A tryptophan in a helix near the target's C-terminus is the landmark of this site, offering a broad indole ring for a binder to rest against. The target is a DUF104 domain-containing protein from Caldivirga, and the binder is a nanobody. Every structure and binding effect described here is predicted by computation, and none is measured at the bench.

The target sequence is: MLVVSVSYDKLRRVASSHPAYRLIEEGDRVEVLFYPPTEDSASSTSDFERDYSETVVRIIGVRRGDVVEFTEAFVERGNERRRLSLDELELWVNEIEWLA

The starting nanobody is: QVQLQESGGGLVQAGGSLRLSCTTSGFTLRIFSMSWFRQAPGEEREFVGAIEWSDGRTYYADSVKGRFTISRDNAKNTFYLQMNSLKTEDTAVYYCAALGTDEDSPDPLSPYFYWGQGTQVTVSS

Backbone model:
């Protein structure tokens, strides 16, 4: 199985410096949460506005020493979730890594 | 359907400069970040740089730091890559990508990645 990983120190820096990202750890389980911004910093030209306050991207992995190996991710809204493909997971992890 | 379109590619001498543009068309994404990637023939796609839409912070691959600058024009939904001090190693197809949501997608509240078609940059010695 292909494993996508990020340095644990990079992950902590992203979570501490980017308000849209939060790190949750429980034992070796690590979750990175992305909360889509609802603020006016990025304008939309669409007539259709949606409330993203319920939306979170949850990226799940396991800490192995100095790295976190991510295995799955979901977009969650209330009681609904969509599992991200492996390609999407890889892109998300790349985004997280470069934000550090 | 949302489309990203790169422009500004071309042939340039080493040491020269070039500015790439990435513009959305169709319905508008709510954009969270925009990125540039590049790919030379026979090589894997390489991250070049990104901008966070909310606060305007920029990030760069080590290979381009100090030479490339990312900026945006919110009024035109346009995202730029200014490339200075170009080297022959910068020769590649450059792609823009957006992380965002689209009201016409299957799930308008779900972030997706969207890709442009690519624009060729060739740096001659």
């Amino acid at each position: 199985m292909l494993v996508v990983s990020v340095s644990y120190d990079k992950l902590r820096r992203v979570a501490s410096s980017h308000p849209a990202y939060r790190l949750i750890e429980e034992g070796d389980r690590v979750e990175v949460l992305f909360y889509p911004p609802t603020e006016d910093s990025a304008s939309s030209t669409s007539d259709f506005e949606r409330d993203y306050s319920e939306t979170v991207v949850r990226i799940i992995g396991v800490r192995r020493g100095d790295v976190v190996e991510f295995t799955e991710a979901f977009v969650e809204r209330g009681n609904e979730r969509r599992r991200l493909s492996l390609d999407e997971l890889e892109l998300w992890v790349n985004e997280i890594e470069w934000l550090a | 359907q949302v489309q990203l379109q790169e422009s500004g590619g071309g042939l340039v001498q080493a040491g020269g400069s070039l500015r790439l543009s990435c513009t959305t068309s169709g319905f508008t994404l709510r954009i969270f970040s925009m990125s540039w990637f590049r790919q030379a023939p026979g090589e894997e796609r390489e991250f070049v740089g990104a901008i966070e839409w909310s606060d305007g912070r920029t990030y760069y691959a080590d290979s381009v730091k100090g030479r490339f600058t990312i900026s945006r024009d919110n009024a035109k939904n346009t995202f730029y890559l200014q490339m200075n001090s170009l080297k022959t190693e910068d020769t590649a197809v450059y792609y823009c990508a957006a992380l965002g949501t689209d009201e016409d997608s299957p799930d308008p509240l779900s972030p997706y990645f969207y890709w442009g078609q690519g624009t060729q940059v060739t740096v001659s010695s």

Residues are numbered sequentially along each chain, with no antibody numbering scheme. In the starting model, that tryptophan, target Trp98, meets binder Phe47, Tyr59 and Ala61. CDR1 lies against target Phe34, Pro36 and Pro37, while CDR3 spans the helix and the strands carrying target Val57, Val75 and Arg82. Each mutant is made from, and compared with, the best design so far, called the template.

## Histidine at position 32

What happens when p.Phe32His puts a smaller, more polar ring in CDR1? The mutant is predicted to bind more tightly and becomes the template. Phe32 lies against target Phe34, Pro36 and Pro37, whereas histidine only grazes the prolines.

The whole pose shifts, however. Binder Ser33 and Glu52 reach target Trp98, and binder Phe37 meets target Asn94. In exchange, CDR3 gives up its salt bridge to target Arg77, the Leu109 contact with target Tyr52 and the Ser110 hydrogen bond to target Arg82. The benefit may come from this reseating on the helix more than from the histidine's own contacts.

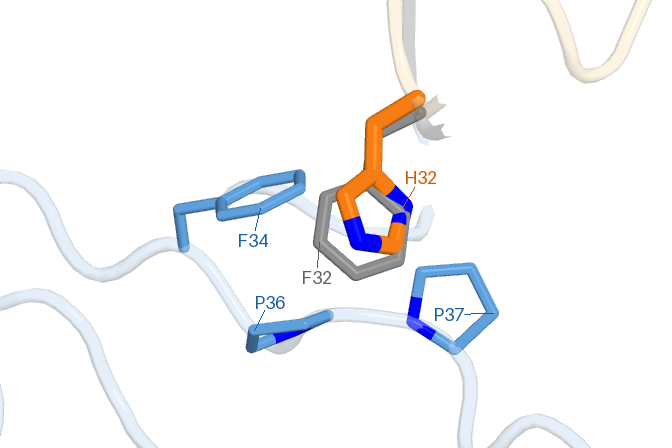
The site of p.Phe32His, with the old side chain in gray, the new one in orange, and target Phe34, Pro36 and Pro37 in blue. In every panel, a dashed line is a polar contact in that particular model; the text goes by what most predictions agree on, which may be fewer bonds.

## Histidine at position 110

How does CDR3 respond to the ring added by p.Ser110His? This mutant ranks far lower, and the template stays. Ser110 now only brushes target Thr55 and Val75, yet with histidine the nanobody cannot be placed reliably. Such light contacts do not explain the result, though the loop may need a small residue here.

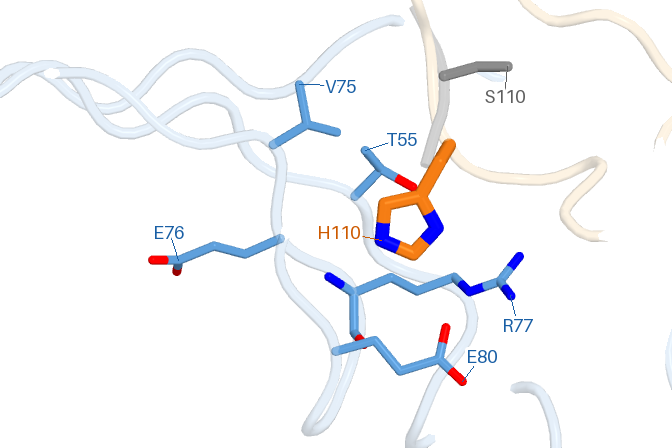
The p.Ser110His mutation beside target Thr55, Val75, Glu76, Arg77 and Glu80.

## Lysine at position 33

With target Glu95 nearby, what does the positive charge of p.Ser33Lys do in CDR1? It is predicted to destabilize the complex severely, so serine is kept. Ser33 hydrogen-bonds to that glutamate and sits against target Trp98, while the lysine mutant has no dependable binding geometry. A salt bridge needs room as well as opposite charges, and lysine may be too long.

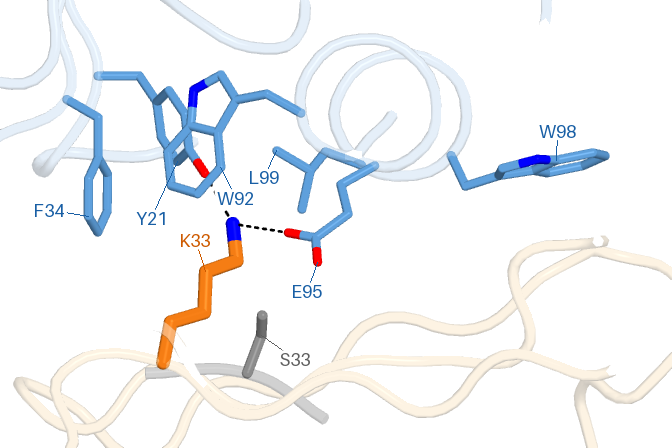
The p.Ser33Lys mutation among target Tyr21, Phe34, Trp92, Glu95, Trp98 and Leu99.

## Histidine at position 30

What follows when p.Arg30His shortens a basic side chain in CDR1? Predicted binding is weaker, and the mutation is dropped. In the template, Arg30 lies along target Glu39, forms a salt bridge with it and hydrogen-bonds to the backbone of target Pro37. Histidine, shorter and mostly neutral, only skims that proline. Binder Glu52 also ends up near the like charge of target Glu95, so both lost attraction and added repulsion may contribute.

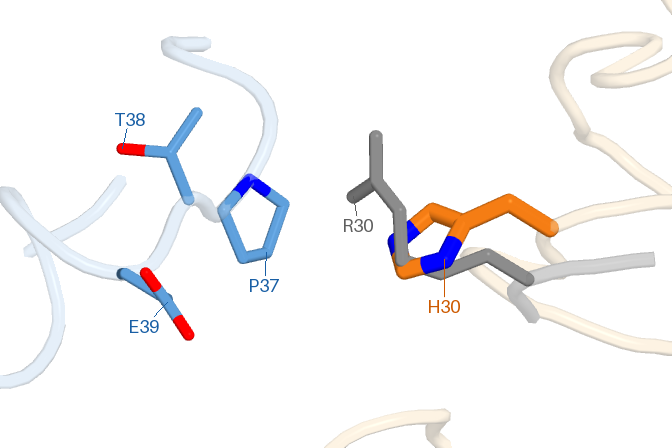
The p.Arg30His mutation with target Pro37, Thr38 and Glu39.

## Glutamine at position 109

Where does p.Leu109Gln rank, with a polar amide replacing hydrocarbon in CDR3? It falls far below the template, which keeps leucine. Leu109 lies across target Val75, Glu76, Glu80, Arg81 and Arg82, making a backbone hydrogen bond with that last residue. Glutamine yields no trustworthy arrangement. Even charged side chains have nonpolar stems, and leucine probably covers this surface better than an amide can.

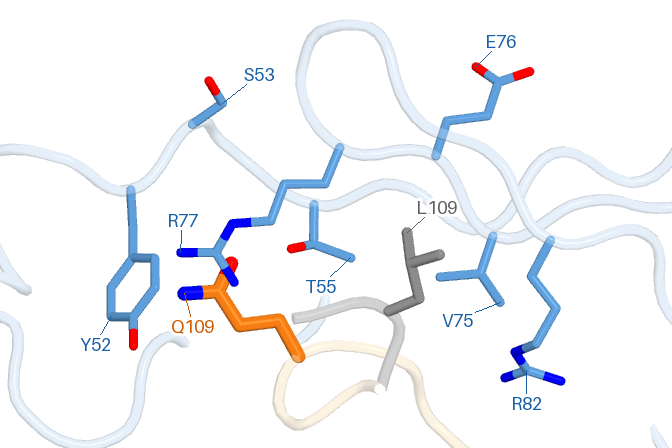
The p.Leu109Gln mutant laid onto the template's pose, near target Tyr52, Thr55, Val75, Glu76, Arg77 and Arg82.

## Threonine at position 33

The mutation p.Ser33Thr keeps the hydroxyl and adds a methyl group, so what should we expect? The mutant is predicted to bind much more weakly and is set aside. Threonine could in principle preserve serine's hydrogen bond to target Glu95, but no reliable pose emerges. Taken with lysine, this suggests that the space beside target Trp98 suits only a very small side chain.

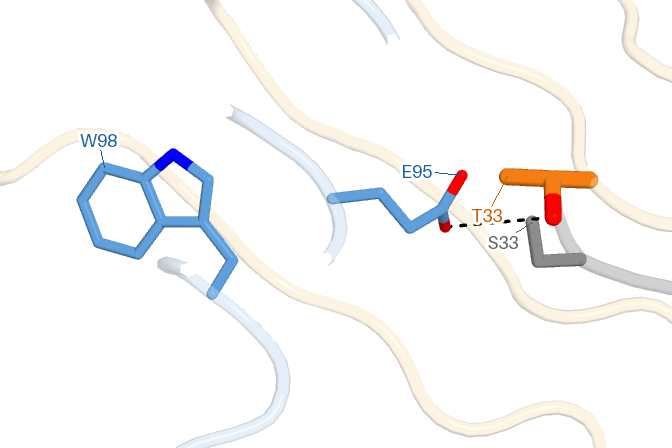
The p.Ser33Thr mutation next to target Glu95 and Trp98.

## Isoleucine at position 110

How does a branched hydrophobic residue fare in CDR3 with p.Ser110Ile? It ranks far lower, leaving the template unchanged. Serine's faint contact with target Thr55 and Val75 might look like an invitation to fill space, but isoleucine leaves the binding mode uncertain. Since a polar ring fares similarly, size or loop shape seems to matter more than polarity.

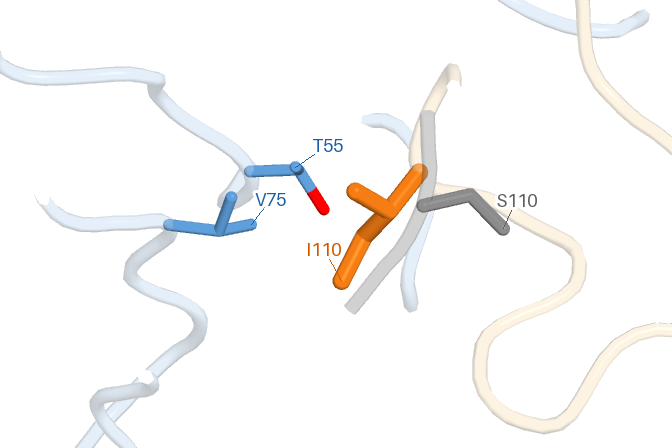
The p.Ser110Ile mutation with target Thr55 and Val75.

## Valine at position 111

What comes of removing a proline ring from CDR3 with p.Pro111Val? Predicted binding is essentially unchanged, and the template is retained. Valine keeps the contact with target Pro36 and the backbone hydrogen bond with target Arg82, while trading target Val57 for Val75. Binder His32 and Leu99 gain contact with target Phe34, but binder Tyr112 loses its hydrogen bond to target Arg82. The gains and losses may simply cancel.

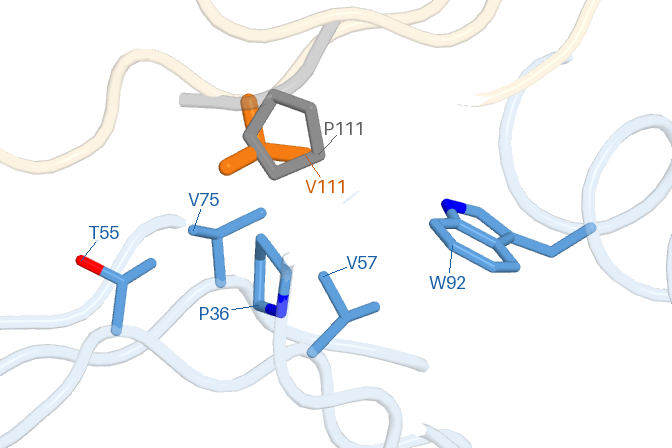
The p.Pro111Val mutation among target Pro36, Thr55, Val57, Val75 and Trp92.

## Isoleucine at position 111

And what of p.Pro111Ile, one carbon larger than valine? This mutation is predicted to stabilize the complex and enters the template. Isoleucine touches target Thr55 in place of Val57, keeping the contact with target Pro36 and the backbone bond with target Arg82. Binder Tyr112 again loses its hydrogen bond to that arginine. The longer side chain plausibly fills this largely nonpolar patch well enough to outweigh the loss.

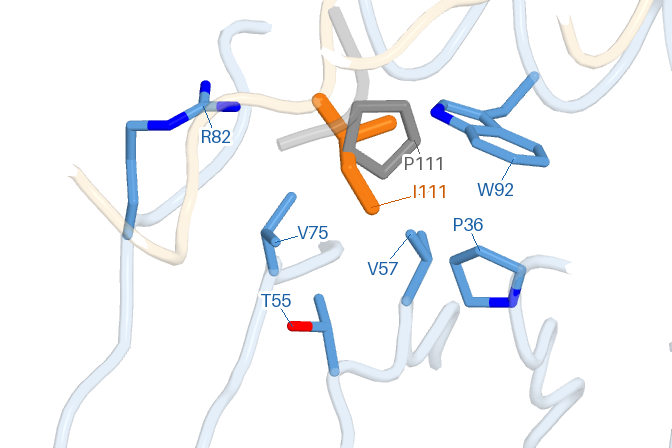
The p.Pro111Ile mutation amid target Pro36, Thr55, Val57, Val75, Arg82 and Trp92.

## Leucine at position 111

Does it matter where the side chain branches, as p.Ile111Leu tests? Leucine ranks higher, and this mutant takes over as the template. The contact moves from target Thr55 back to Val57, while those with target Pro36 and Arg82 persist. Binder Tyr112 regains its hydrogen bond to target Arg82, although binder Pro108 leaves target Arg77. The isomers are the same size, so shape is the likely advantage.

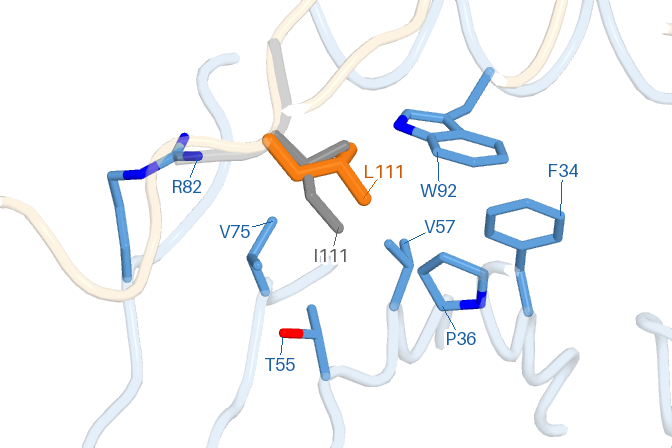
The p.Ile111Leu mutation with target Phe34, Pro36, Thr55, Val57, Val75, Arg82 and Trp92.

## Tyrosine at position 33

What if the hydroxyl sits on an aromatic ring, as in p.Ser33Tyr? Much weaker binding is predicted, so serine remains. Tyrosine leans on target Glu95 without serine's hydrogen bond, and neither it nor binder Ala50 keeps contact with target Trp98. New contacts elsewhere, including binder Leu111 with target Val75, do not compensate. As with lysine and threonine, extra bulk appears to spoil the fit against the helix.

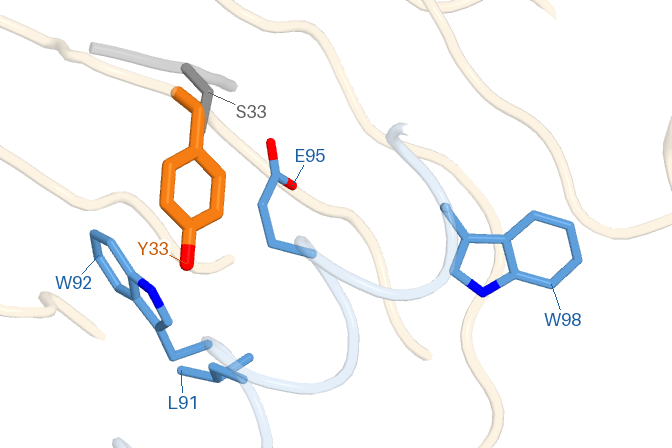
The p.Ser33Tyr mutation beside target Leu91, Trp92, Glu95 and Trp98.

## Arginine at position 113

How does p.Phe113Arg, exchanging a CDR3 ring for a positive charge, affect the complex? It is predicted to be strongly destabilizing and is not carried forward. Phe113 rests on target Leu91, Trp92 and Glu95, whereas the arginine mutant finds no convincing placement. This face of the helix probably needs nonpolar cover more than another partner for its glutamate.

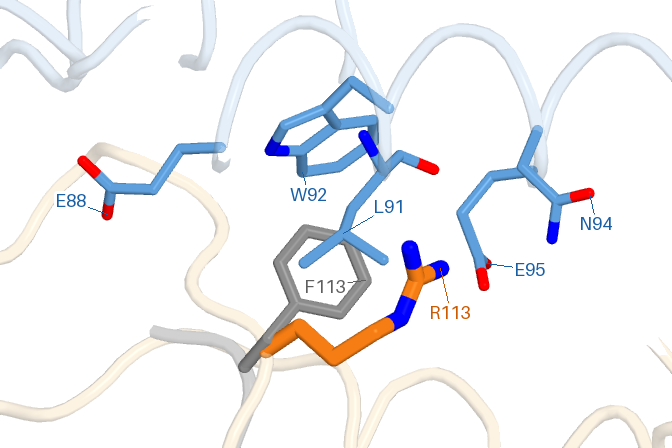
The p.Phe113Arg mutant laid onto the template's pose, with target Glu88, Leu91, Trp92, Asn94 and Glu95.

## Phenylalanine at position 112

What is the effect of p.Tyr112Phe, which removes a hydroxyl from CDR3? The mutant ranks far lower, and tyrosine stays. The ring still lies against target Arg82, but the hydrogen bond is gone. That loss is the likeliest cause, though perhaps not the whole story, because the Ile111 mutant ranks above its own template without this bond.

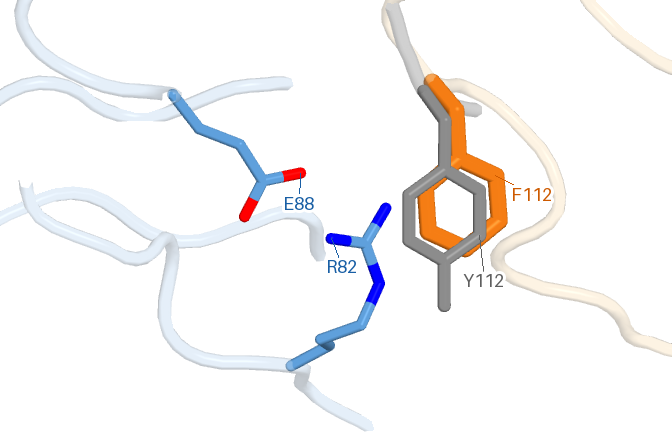
The p.Tyr112Phe mutation with target Arg82 and Glu88.

## Tryptophan at position 59

Where does a larger aromatic in CDR2, p.Tyr59Trp, leave the design? It is predicted to bind far more weakly, and the template stands. Like tyrosine, tryptophan contacts target Trp98 and Leu99, and it even adds a hydrogen bond to the backbone of the former. However, binder His32, Ser33 and Phe37 lose touch with target Phe34, Trp98 and Asn94, respectively. The bigger ring may gain locally while unseating the wider interface.

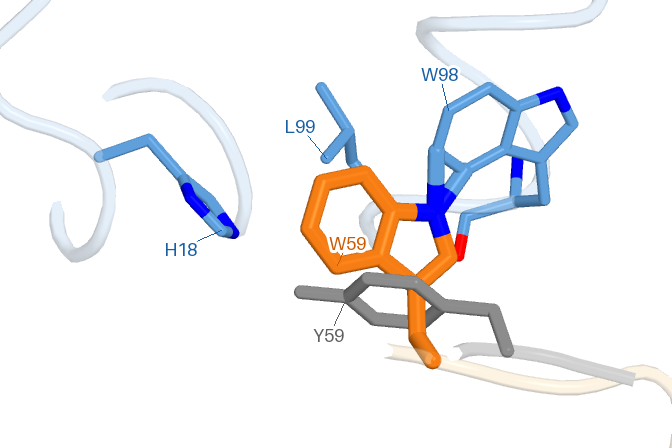
The p.Tyr59Trp mutation near target His18, Trp98 and Leu99.

## Aspartate at position 112

What results when p.Tyr112Asp sets a negative charge opposite target Arg82? The complex is predicted to be much less stable, so the mutation is discarded. A salt bridge forms, but the ring's packing disappears and the aspartate sits near target Glu88, another negative charge. Binder Ser33 and Ala50 also leave target Trp98. Together with phenylalanine, this suggests that the position needs both a ring and a neutral hydroxyl.

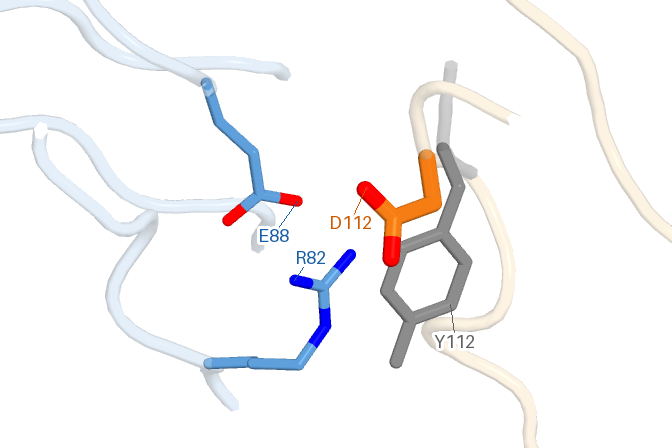
The p.Tyr112Asp mutation beside target Arg82 and Glu88.

## Tryptophan at position 32

How does CDR1 take to the wider ring of p.His32Trp? The mutant ranks far below the template, and histidine is retained. In this template His32 rests against target Phe34 and Pro36, and tryptophan extends the contact to target Pro37. Binder Arg30 and Thr101 also reach target Tyr52, and binder Ser105 makes a backbone hydrogen bond with target Arg50. These gains do not explain the drop, a reminder that more contact need not mean tighter predicted binding.

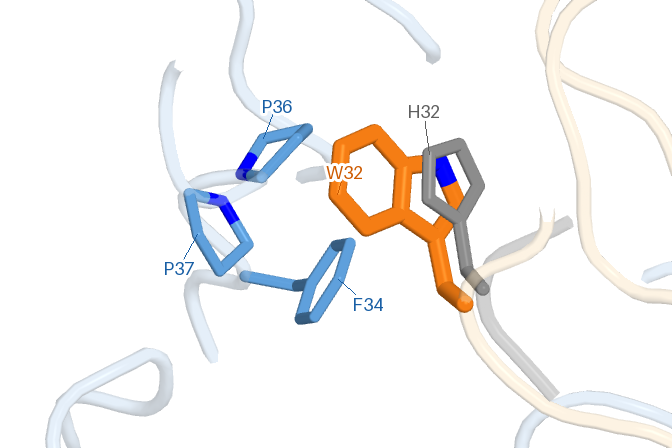
The p.His32Trp mutation with target Phe34, Pro36 and Pro37.

## What this target asks of a binder

The best design of the series carries p.Phe32His/p.Pro111Leu and ranks far higher than the start, with a confidently predicted interface.

Its sequence is: QVQLQESGGGLVQAGGSLRLSCTTSGFTLRIHSMSWFRQAPGEEREFVGAIEWSDGRTYYADSVKGRFTISRDNAKNTFYLQMNSLKTEDTAVYYCAALGTDEDSPDPLSLYFYWGQGTQVTVSS

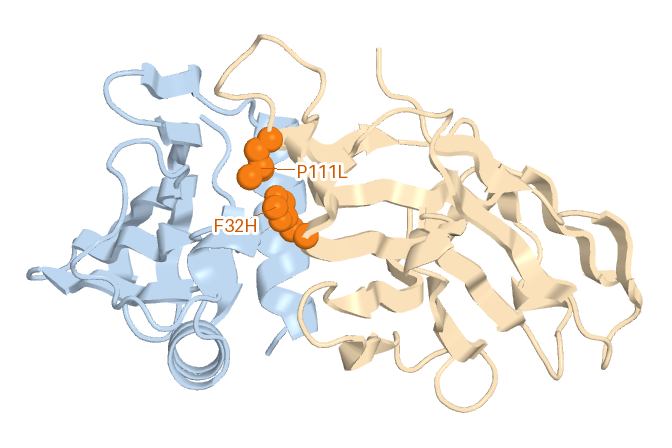
The whole final complex, with the target in pale blue, the binder in pale orange and the side chains that differ from the start as orange spheres.

Along the target's helix, the predictions favor mostly aromatic and nonpolar cover. Binder Phe47, Ala50 and Tyr59 gather around target Trp98, binder Phe37 meets target Asn94, and binder Leu99, Phe113 and Trp115 cover the patch formed by target Leu91 and Trp92. Binder Ser33 supplies a compact hydrogen bond to target Glu95.

On the strands and the neighboring loop, they favor binder leucines at 109 and 111, both making backbone hydrogen bonds with target Arg82, and a tyrosine at 112 that offers this arginine a ring and a hydroxyl. At binder position 32, beside target Phe34 and Pro36, histidine outranks the larger aromatics. Binder Arg30 and Ser110 are preferred to the replacements tried, although neither is a prominent contact in the final model.

The predictions argue against extra bulk at binder positions 33 and 110, tryptophan at 32 or 59, and polar replacements at 109 or 113. They also discourage adding a charge merely because an opposite one lies nearby, since at binder positions 33, 112 and 113 the neutral residue ranks far higher.